The target was a MoaD/ThiS family protein from a Saprospiraceae bacterium.

Target sequence: MIIKCFGIAKDITESKDIVIKDQHPESVAELRSFLRDSYPSFNKIPEYMVAVNMEYAPDDQLISENDVIAIIPPVSGG

Starting nanobody binder, numbered sequentially along the chain: QVQLQESGGGLVQPGGSLRLSCAASGRIFGVLFRSWFRQAPGKEREFVAVAFIDDDDVFYADSVQGRFTVSRDDAKNTVYLQMNSLKPEDTAVYYCAILDLYGFGDFPSYWGQGTQVTVSS

Backbone model:
Amino acid sequence: MIIKCFGIAKDITESKDIVIKDQHPESVAELRSFLRDSYPSFNKIPEYMVAVNMEYAPDDQLISENDVIAIIPPVSGG
Amino acid sequence: QVQLQESGGGLVQPGGSLRLSCAASGRIFGVLFRSWFRQAPGKEREFVAVAFIDDDDVFYADSVQGRFTVSRDDAKNTVYLQMNSLKPEDTAVYYCAILDLYGFGDFPSYWGQGTQVTVSS
């Protein structure tokens, strides 16, 4: 599973991609827990959104290996 | 502030090809990706393809993998969807969308009005 990182999320992970080769999160909620556990600085931006196949996804949405996952940080004004 | 205009839809026979265009105009900051979606009558909108600006990665839905290709012309601020080996199942209104990190408050950032693609004998 590949997770695309943008903005401050990219700074936190120091990469534009997170690659999960085994035992990937099966839901958006599990993905958020994975991010928090792997990169504690995500606790400082709890309002980031998760996009699944380029649409915002609720926490209970299931995700699969082939989904396109993106971490969308909060918007700063203009 | 950003306007998207799809074009290139039409009626085509199974096995045929079409090339869709999505031209963007207006002020665009921090465009992260350009996406194609489609919606068939009576169905939910579905993801078709995405092109990431930073690394030129392109991802496709399984249903179109190997038949559809995304390309772009940066000088025209336009992204294309080349659709080959079209099937009746590809019949839908096709939309393009842009996520602009600096230009959005609510998601998604910008959507076009759509262009109809009909694949029928």
């Amino acid at each position: 599973m590949i997770i695309k990182c943008f903005g401050i999320a990219k700074d936190i992970t120091e990469s534009k991609d997170i690659v999960i080769k085994d035992q990937h999160p099966e839901s958006v909620a599990e993905l958020r827990s994975f991010l928090r556990d792997s990169y504690p600085s995500f606790n400082k931006i709890p309002e980031y959104m998760v996009a699944v196949n380029m649409e915002y996804a609720p926490d209970d949405q299931l995700i699969s290996e082939n989904d396109v996952i993106a971490i969308i940080p909060p918007v700063s004004g203009g | 502030q950003v306007q998207l205009q799809e074009s290139g839809g039409g009626l085509v026979q199974p096995g045929g090809s079409l090339r869709l265009s999505c031209a963007a105009s207006g002020r665009i900051f921090g465009v992260l990706f350009r996406s194609w979606f489609r919606q068939a009558p009576g169905k939910e909108r579905e993801f078709v393809a995405v092109a990431f600006i930073d690394d030129d990665d392109v991802f496709y839905a399984d249903s179109v993998q190997g038949r559809f290709t995304v390309s772009r012309d940066d000088a025209k601020n336009t992204v294309y969807l080349q659709m080959n080996s079209l099937k009746p199942e590809d019949t839908a209104v096709y939309y393009c969308a842009i996520l602009d990190l600096y230009g959005f408050g609510d998601f998604p950032s910008y959507w076009g009005q759509g262009t109809q693609v009909t694949v029928s004998s």

All structures and binding outcomes were computed, not measured.

## Mutant 1

The binder received arginine in place of Asp57, which formed a salt bridge with target Lys4, and methionine in place of Phe107, which touched target Tyr56 and Ile72. The pair had essentially no predicted effect on binding. Arg57 paired with target Asp17 but approached Lys4, apparently exchanging one charge conflict for another. Met107 added target Met54.

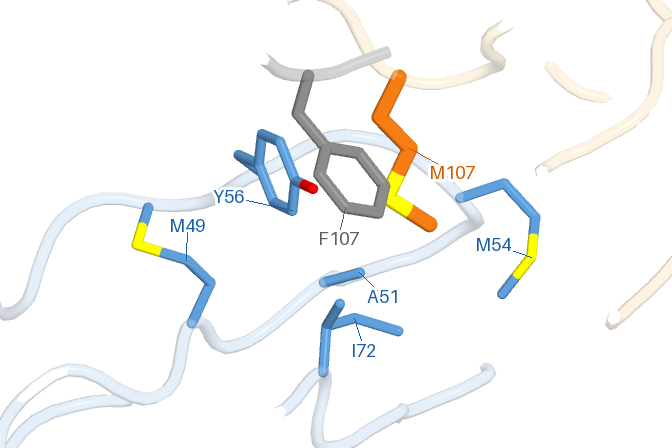
Methionine (orange) in place of binder Phe107 (gray), with target residues including Met54, Tyr56 and Ile72 in blue. Only one of the repeated predictions is pictured each time, with dashes for its possible hydrogen bonds; only those that persist from model to model count as bonds in the text.

## Mutant 2

Tyrosine went in place of binder Phe104 and methionine in place of Phe107; both old rings touched target Ile72. These CDR3 edits weakened predicted binding to the target. No reliable pose emerged to explain why.

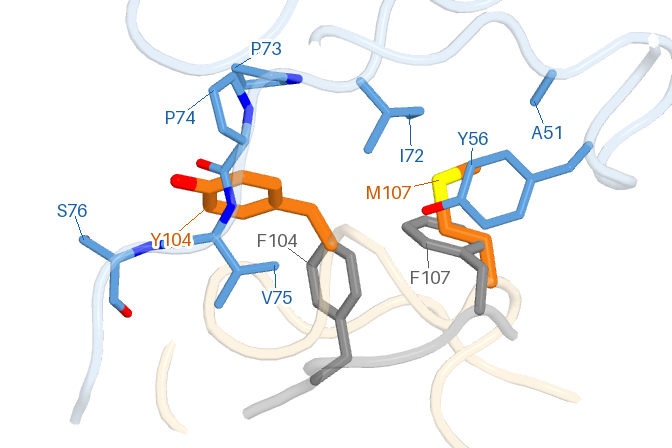
Binder Tyr104 and Met107 overlaid on the baseline pose, near target Tyr56, Ile72 and Val75.

## Mutant 3

Histidine went in place of binder Phe33, which touched target Phe6 and Met54, and glutamate in place of Asp55, which paired with target Lys4 and Lys16. This form was predicted to grip about as tightly as the baseline. His33 kept only Met54, while Glu55 paired with target Lys4 and Lys10. Binder Phe107 lost its packing, but Leu99 and Leu101 gained some, perhaps compensating.

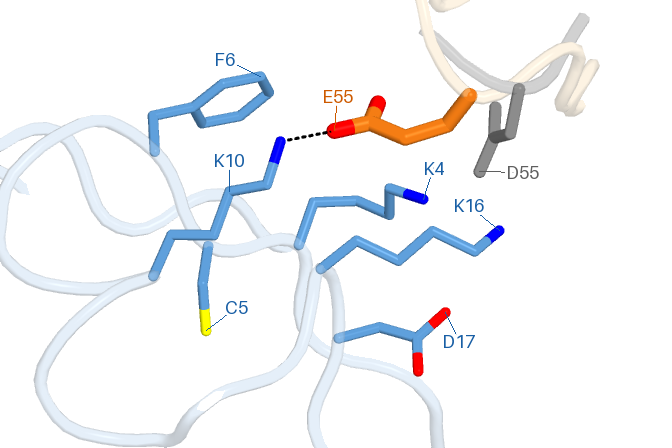
Glutamate in place of binder Asp55, near target Lys4, Lys10 and Lys16.

## Mutant 4

The binder received phenylalanine in place of Ile28, which had no stable contact, and methionine in place of both interface rings Phe33 and Phe107. The edits made little difference to predicted binding. Met33 added target Ala70 and Met107 added target Met49, but the pose shifted and binder Arg45 lost its salt bridge to target Glu55, possibly cancelling the gains.

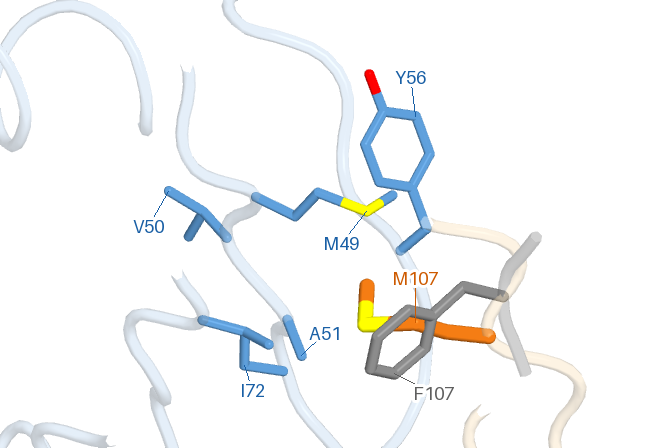
Methionine in place of binder Phe107, near target Met49, Tyr56 and Ile72.

## Mutant 5

Tryptophan went in place of binder Phe52, phenylalanine in place of Gly105 and valine in place of Phe107. Phe52 had rested against target Lys4, Phe6, Met54 and Val68, whereas Gly105 had no consistent partner. These loop edits weakened predicted binding. The complex could not be placed confidently, so crowding by the larger rings remained a guess.

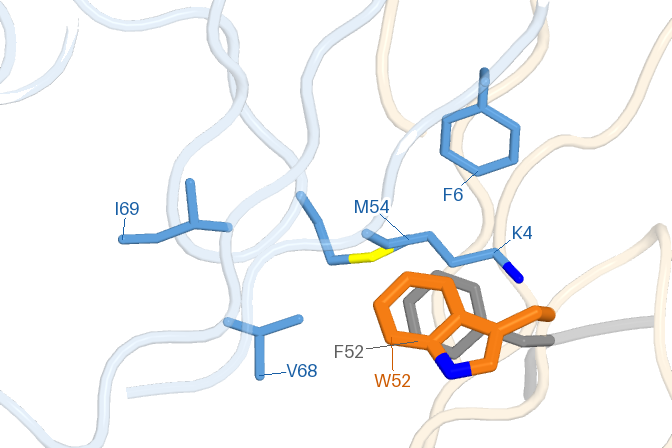
Tryptophan in place of binder Phe52, near target Lys4, Phe6, Met54 and Val68.

## Mutant 6

The binder received asparagine in place of Asp55, the partner of target Lys4 and Lys16, and methionine in place of the unengaged Gly105. This form was predicted to grip less tightly. Losing the negative charge may have mattered, but the pose was too uncertain to tell.

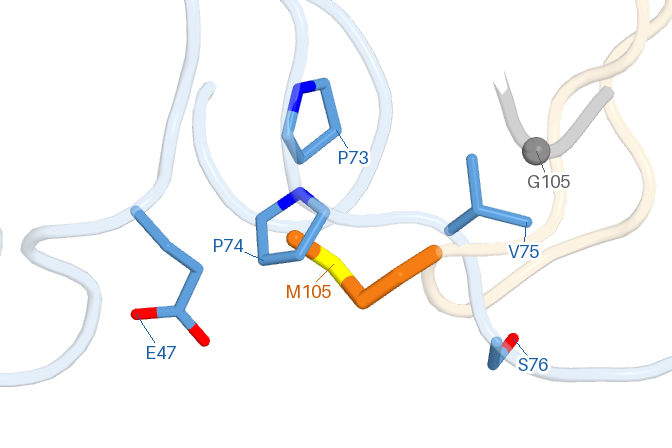
Methionine in place of binder Gly105, overlaid on the baseline pose near target Glu47 and Pro74.

## Mutant 7

Methionine again went in place of binder Phe33 and Phe107, now with threonine in place of Ser109, which lacked a stable contact. The combination left predicted binding about the same. Thr109 hydrogen-bonded to the backbone of target Met54. However, the pose shifted, Met107 lost target Ile72 and binder Arg45 lost target Glu55, suggesting an even trade.

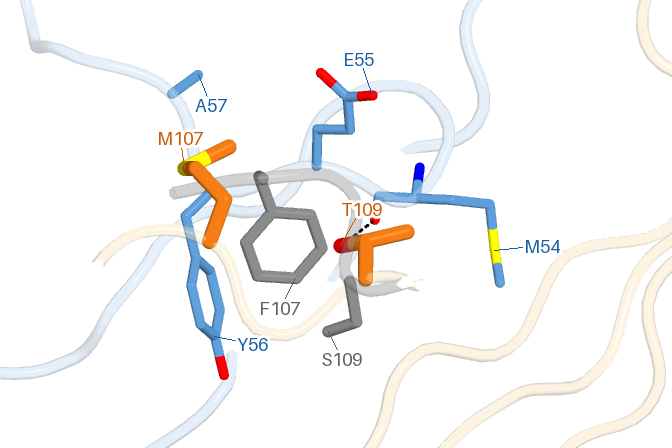
Binder Met107 and Thr109 near target Met54, Glu55 and Tyr56, with the old binder overlaid on the new pose.

## Mutant 8

The binder received lysine in place of Asp54, valine in place of Phe59 and tyrosine in place of Phe107. Asp54 had paired with target Lys10, and Phe59 had touched target Val68. These edits weakened predicted binding to the target. No dependable pose resulted, though repulsion between Lys54 and target Lys10 was one plausible cause.

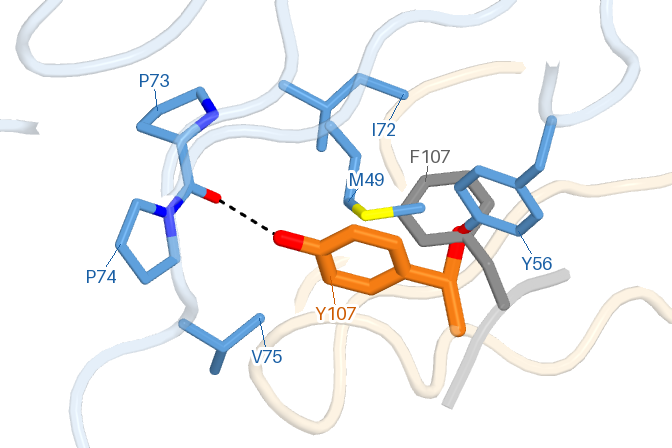
Tyrosine in place of binder Phe107, near target Met49, Tyr56 and Ile72.

## Mutant 9

Methionine went in place of binder Phe33, and arginine in place of both Asp57 and Pro108. Phe33 had touched target Phe6 and Met54, Asp57 lay near target Lys4 and Asp17, and Pro108 had no lasting contact. This form was predicted to grip far more tightly and became the baseline.

In a shifted pose, Met33 kept both partners, and Arg57 paired with Asp17 without the Lys4 conflict of mutant 1. Binder Leu32 reached target Ile72 and binder Phe47 reached target Ile2, although the Arg45 bridge was lost. Arg108 stayed unengaged, but removing proline may have let CDR3 settle differently. No edit could be credited alone.

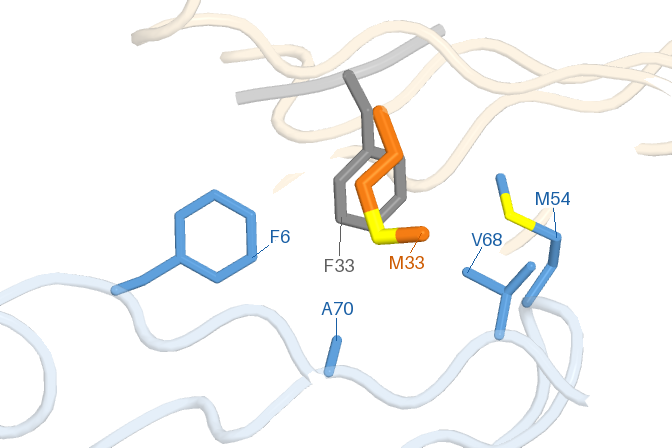
Methionine in place of binder Phe33, near target Phe6 and Met54.

## Mutant 10

The binder received tyrosine in place of Ala97, lysine in place of Phe107 and tryptophan in place of Ser109. In the new baseline, Ala97 touched target Met54, Phe107 covered target Met49, Ala51, Tyr56 and Ile72, and Ser109 hydrogen-bonded to target Met54 and Glu55. The edits greatly weakened predicted binding. With no trustworthy pose, crowding and a charge on a hydrophobic patch were only possible explanations.

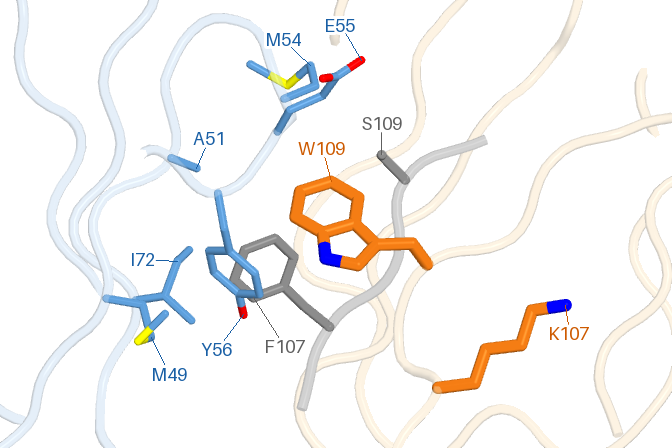
Binder Lys107 and Trp109, near target Met54, Glu55, Tyr56 and Ile72.

## Mutant 11

Glutamate went in place of binder Asp54, now paired with target Lys4 and Lys10, and tyrosine in place of the unengaged Leu101. These loop edits weakened predicted binding to the target. Glu54 kept the salt bridges, and Tyr101 hydrogen-bonded to the backbone of target Pro73 and Pro74. Binder Arg57 approached Lys4 and binder Phe47 lost target Ile2, perhaps outweighing the new bonds.

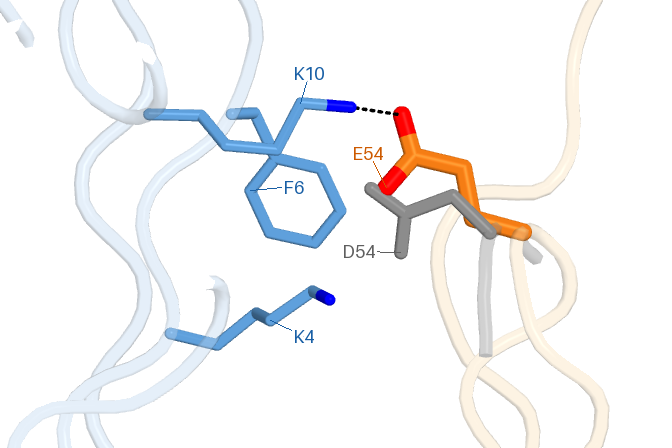
Glutamate in place of binder Asp54, near target Lys4, Phe6 and Lys10.

## Mutant 12

The binder received isoleucine in place of Leu32, methionine in place of Ser35 and glutamine in place of Leu101. Leu32 had touched target Phe6 and Ile72, and Ser35 target Met54. This form was predicted to grip less tightly. Met35 reached target Val68, but binder positions 32 and 33 lost Phe6, and Phe107 lost target Ala51 and Tyr56. The disturbed packing probably cost more than was gained.

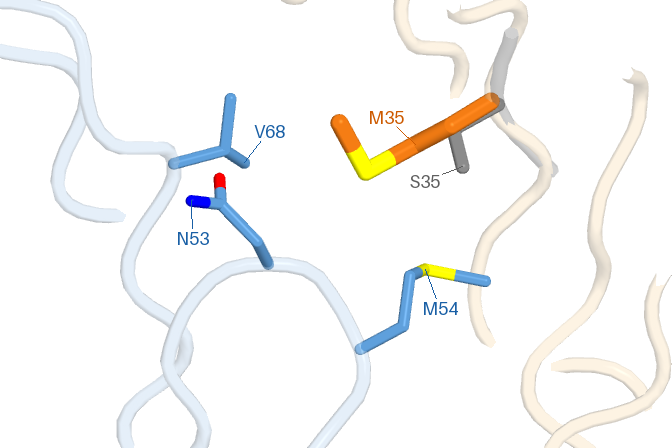
Methionine in place of binder Ser35, near target Asn53, Met54 and Val68.

## Mutant 13

Arginine went in place of binder Phe104, which grazed target Gly78, and tryptophan in place of Gly105, which brushed target Met49 and Val75. The pair had no appreciable effect on predicted binding. Arg104 made a backbone hydrogen bond with Val75, and Trp105 lay against target Glu47, Tyr48, Met49 and Pro74. The contacts did not explain why no benefit followed.

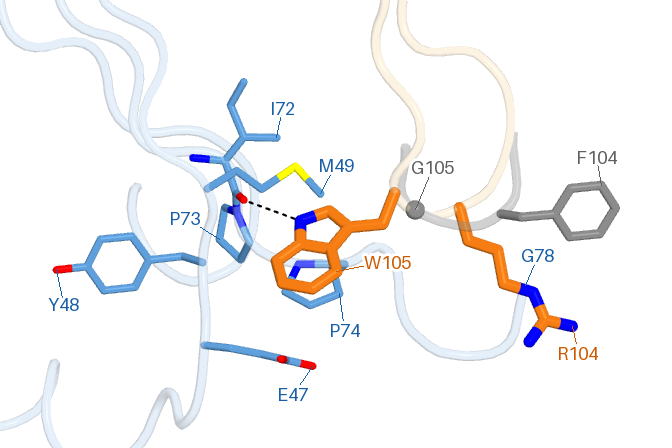
Binder Arg104 and Trp105, near target Tyr48, Met49, Pro74 and Gly78.

## Mutant 14

The binder received phenylalanine in place of the unengaged Ile28 and methionine in place of Phe107, which covered target Met49, Ala51, Tyr56 and Ile72. These edits strengthened predicted binding to the target and joined the baseline.

Met107 kept the same partners and Phe28 gained none, leaving the cause unclear; flexible methionine may have fitted the patch better. Both edits had appeared in mutant 4 without benefit, suggesting that their value depended on the surrounding sequence.

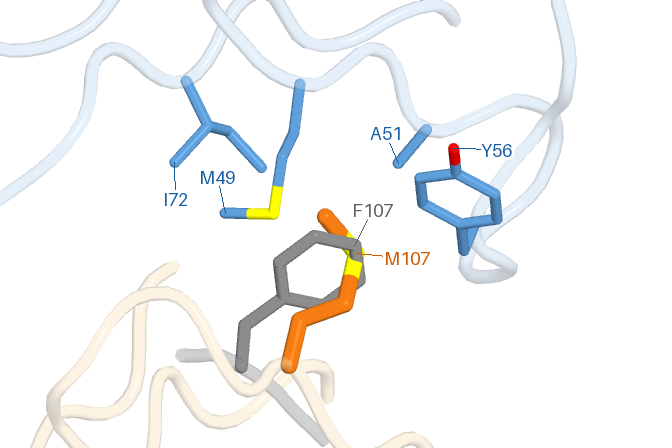
Methionine in place of binder Phe107, near target Met49, Ala51, Tyr56 and Ile72.

## Mutant 15

Glutamate went in place of binder Arg57, the partner of target Asp17, and aspartate in place of Tyr102, which had no stable contact. This form was predicted to grip less tightly. Asp102 only grazed target Val75, while Glu57 put a negative charge beside Asp17, probably turning attraction into repulsion.

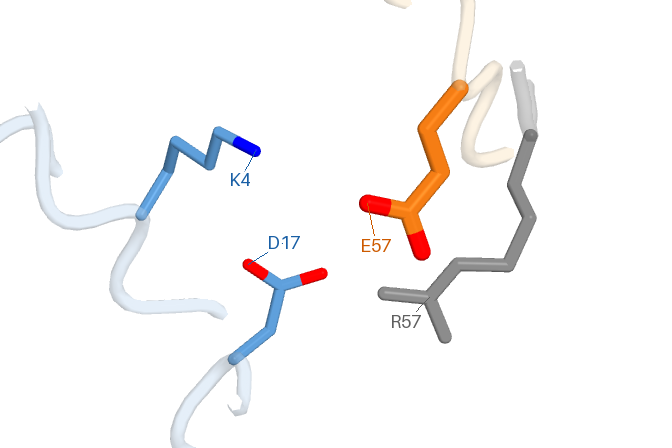
Glutamate in place of binder Arg57, near target Lys4 and Asp17.

## Mutant 16

Asparagine went in place of both binder Arg57, paired with target Asp17, and Leu99, which touched target Met54. The edits greatly weakened predicted binding. Asn57 had no lasting partner. Asn99 hydrogen-bonded to the Met54 backbone, but binder Met33, Ala97 and Met107 each lost packing. The new bond apparently could not offset those losses and the missing salt bridge.

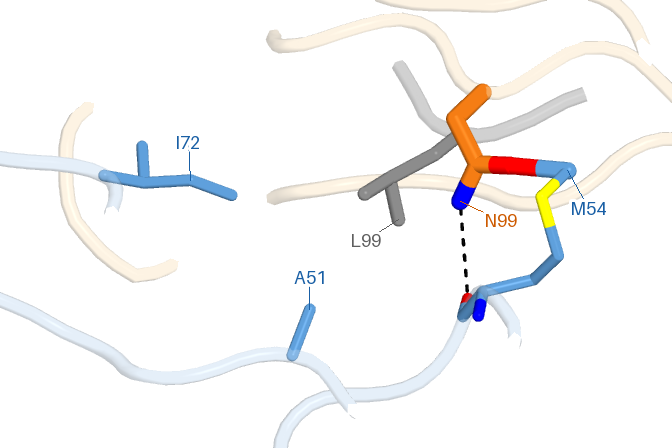
Asparagine in place of binder Leu99, near target Ala51, Met54 and Ile72.

## The design and the target

The best design was mutant 14, carrying Phe28, Met33, Arg57, Met107 and Arg108. Its predicted binding was far better than that of the start, with moderate confidence in the modelled interface.

Final sequence: QVQLQESGGGLVQPGGSLRLSCAASGRFFGVLMRSWFRQAPGKEREFVAVAFIDDDRVFYADSVQGRFTVSRDDAKNTVYLQMNSLKPEDTAVYYCAILDLYGFGDMRSYWGQGTQVTVSS

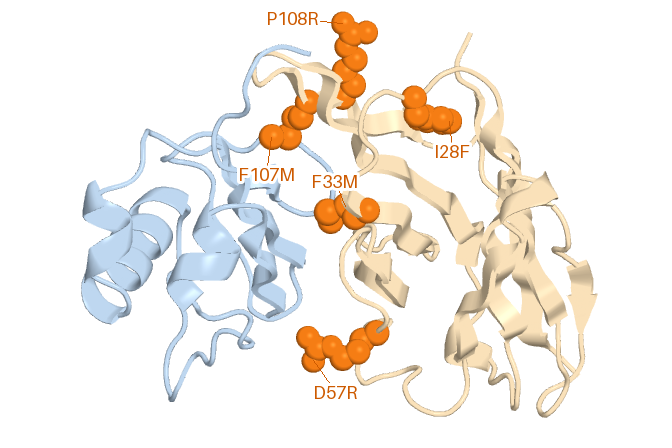
The final complex, with the target pale blue, the binder pale orange and side chains changed from the start as orange spheres.

The predictions favored a hydrophobic center. Binder Leu32, Met33 and Phe52 covered target Phe6, and binder Met33, Phe37, Leu99 and Trp111 surrounded target Met54 alongside the small Ser35 and Ala97. Binder Met107 lay on target Met49, Ala51, Tyr56 and Ile72. Around this center, they favored complementary polar groups: binder Asp54 for target Lys4 and Lys10, Arg57 for target Asp17, and Ser109 for target Glu55.

Because edits came in groups, cautions about single positions remained inferences. The predictions argued against lysine at binder position 54 or 107, giving up Arg57, enlarging positions 35, 52 or 97, placing tryptophan at 109, and gaining new contacts at the expense of existing hydrophobic packing.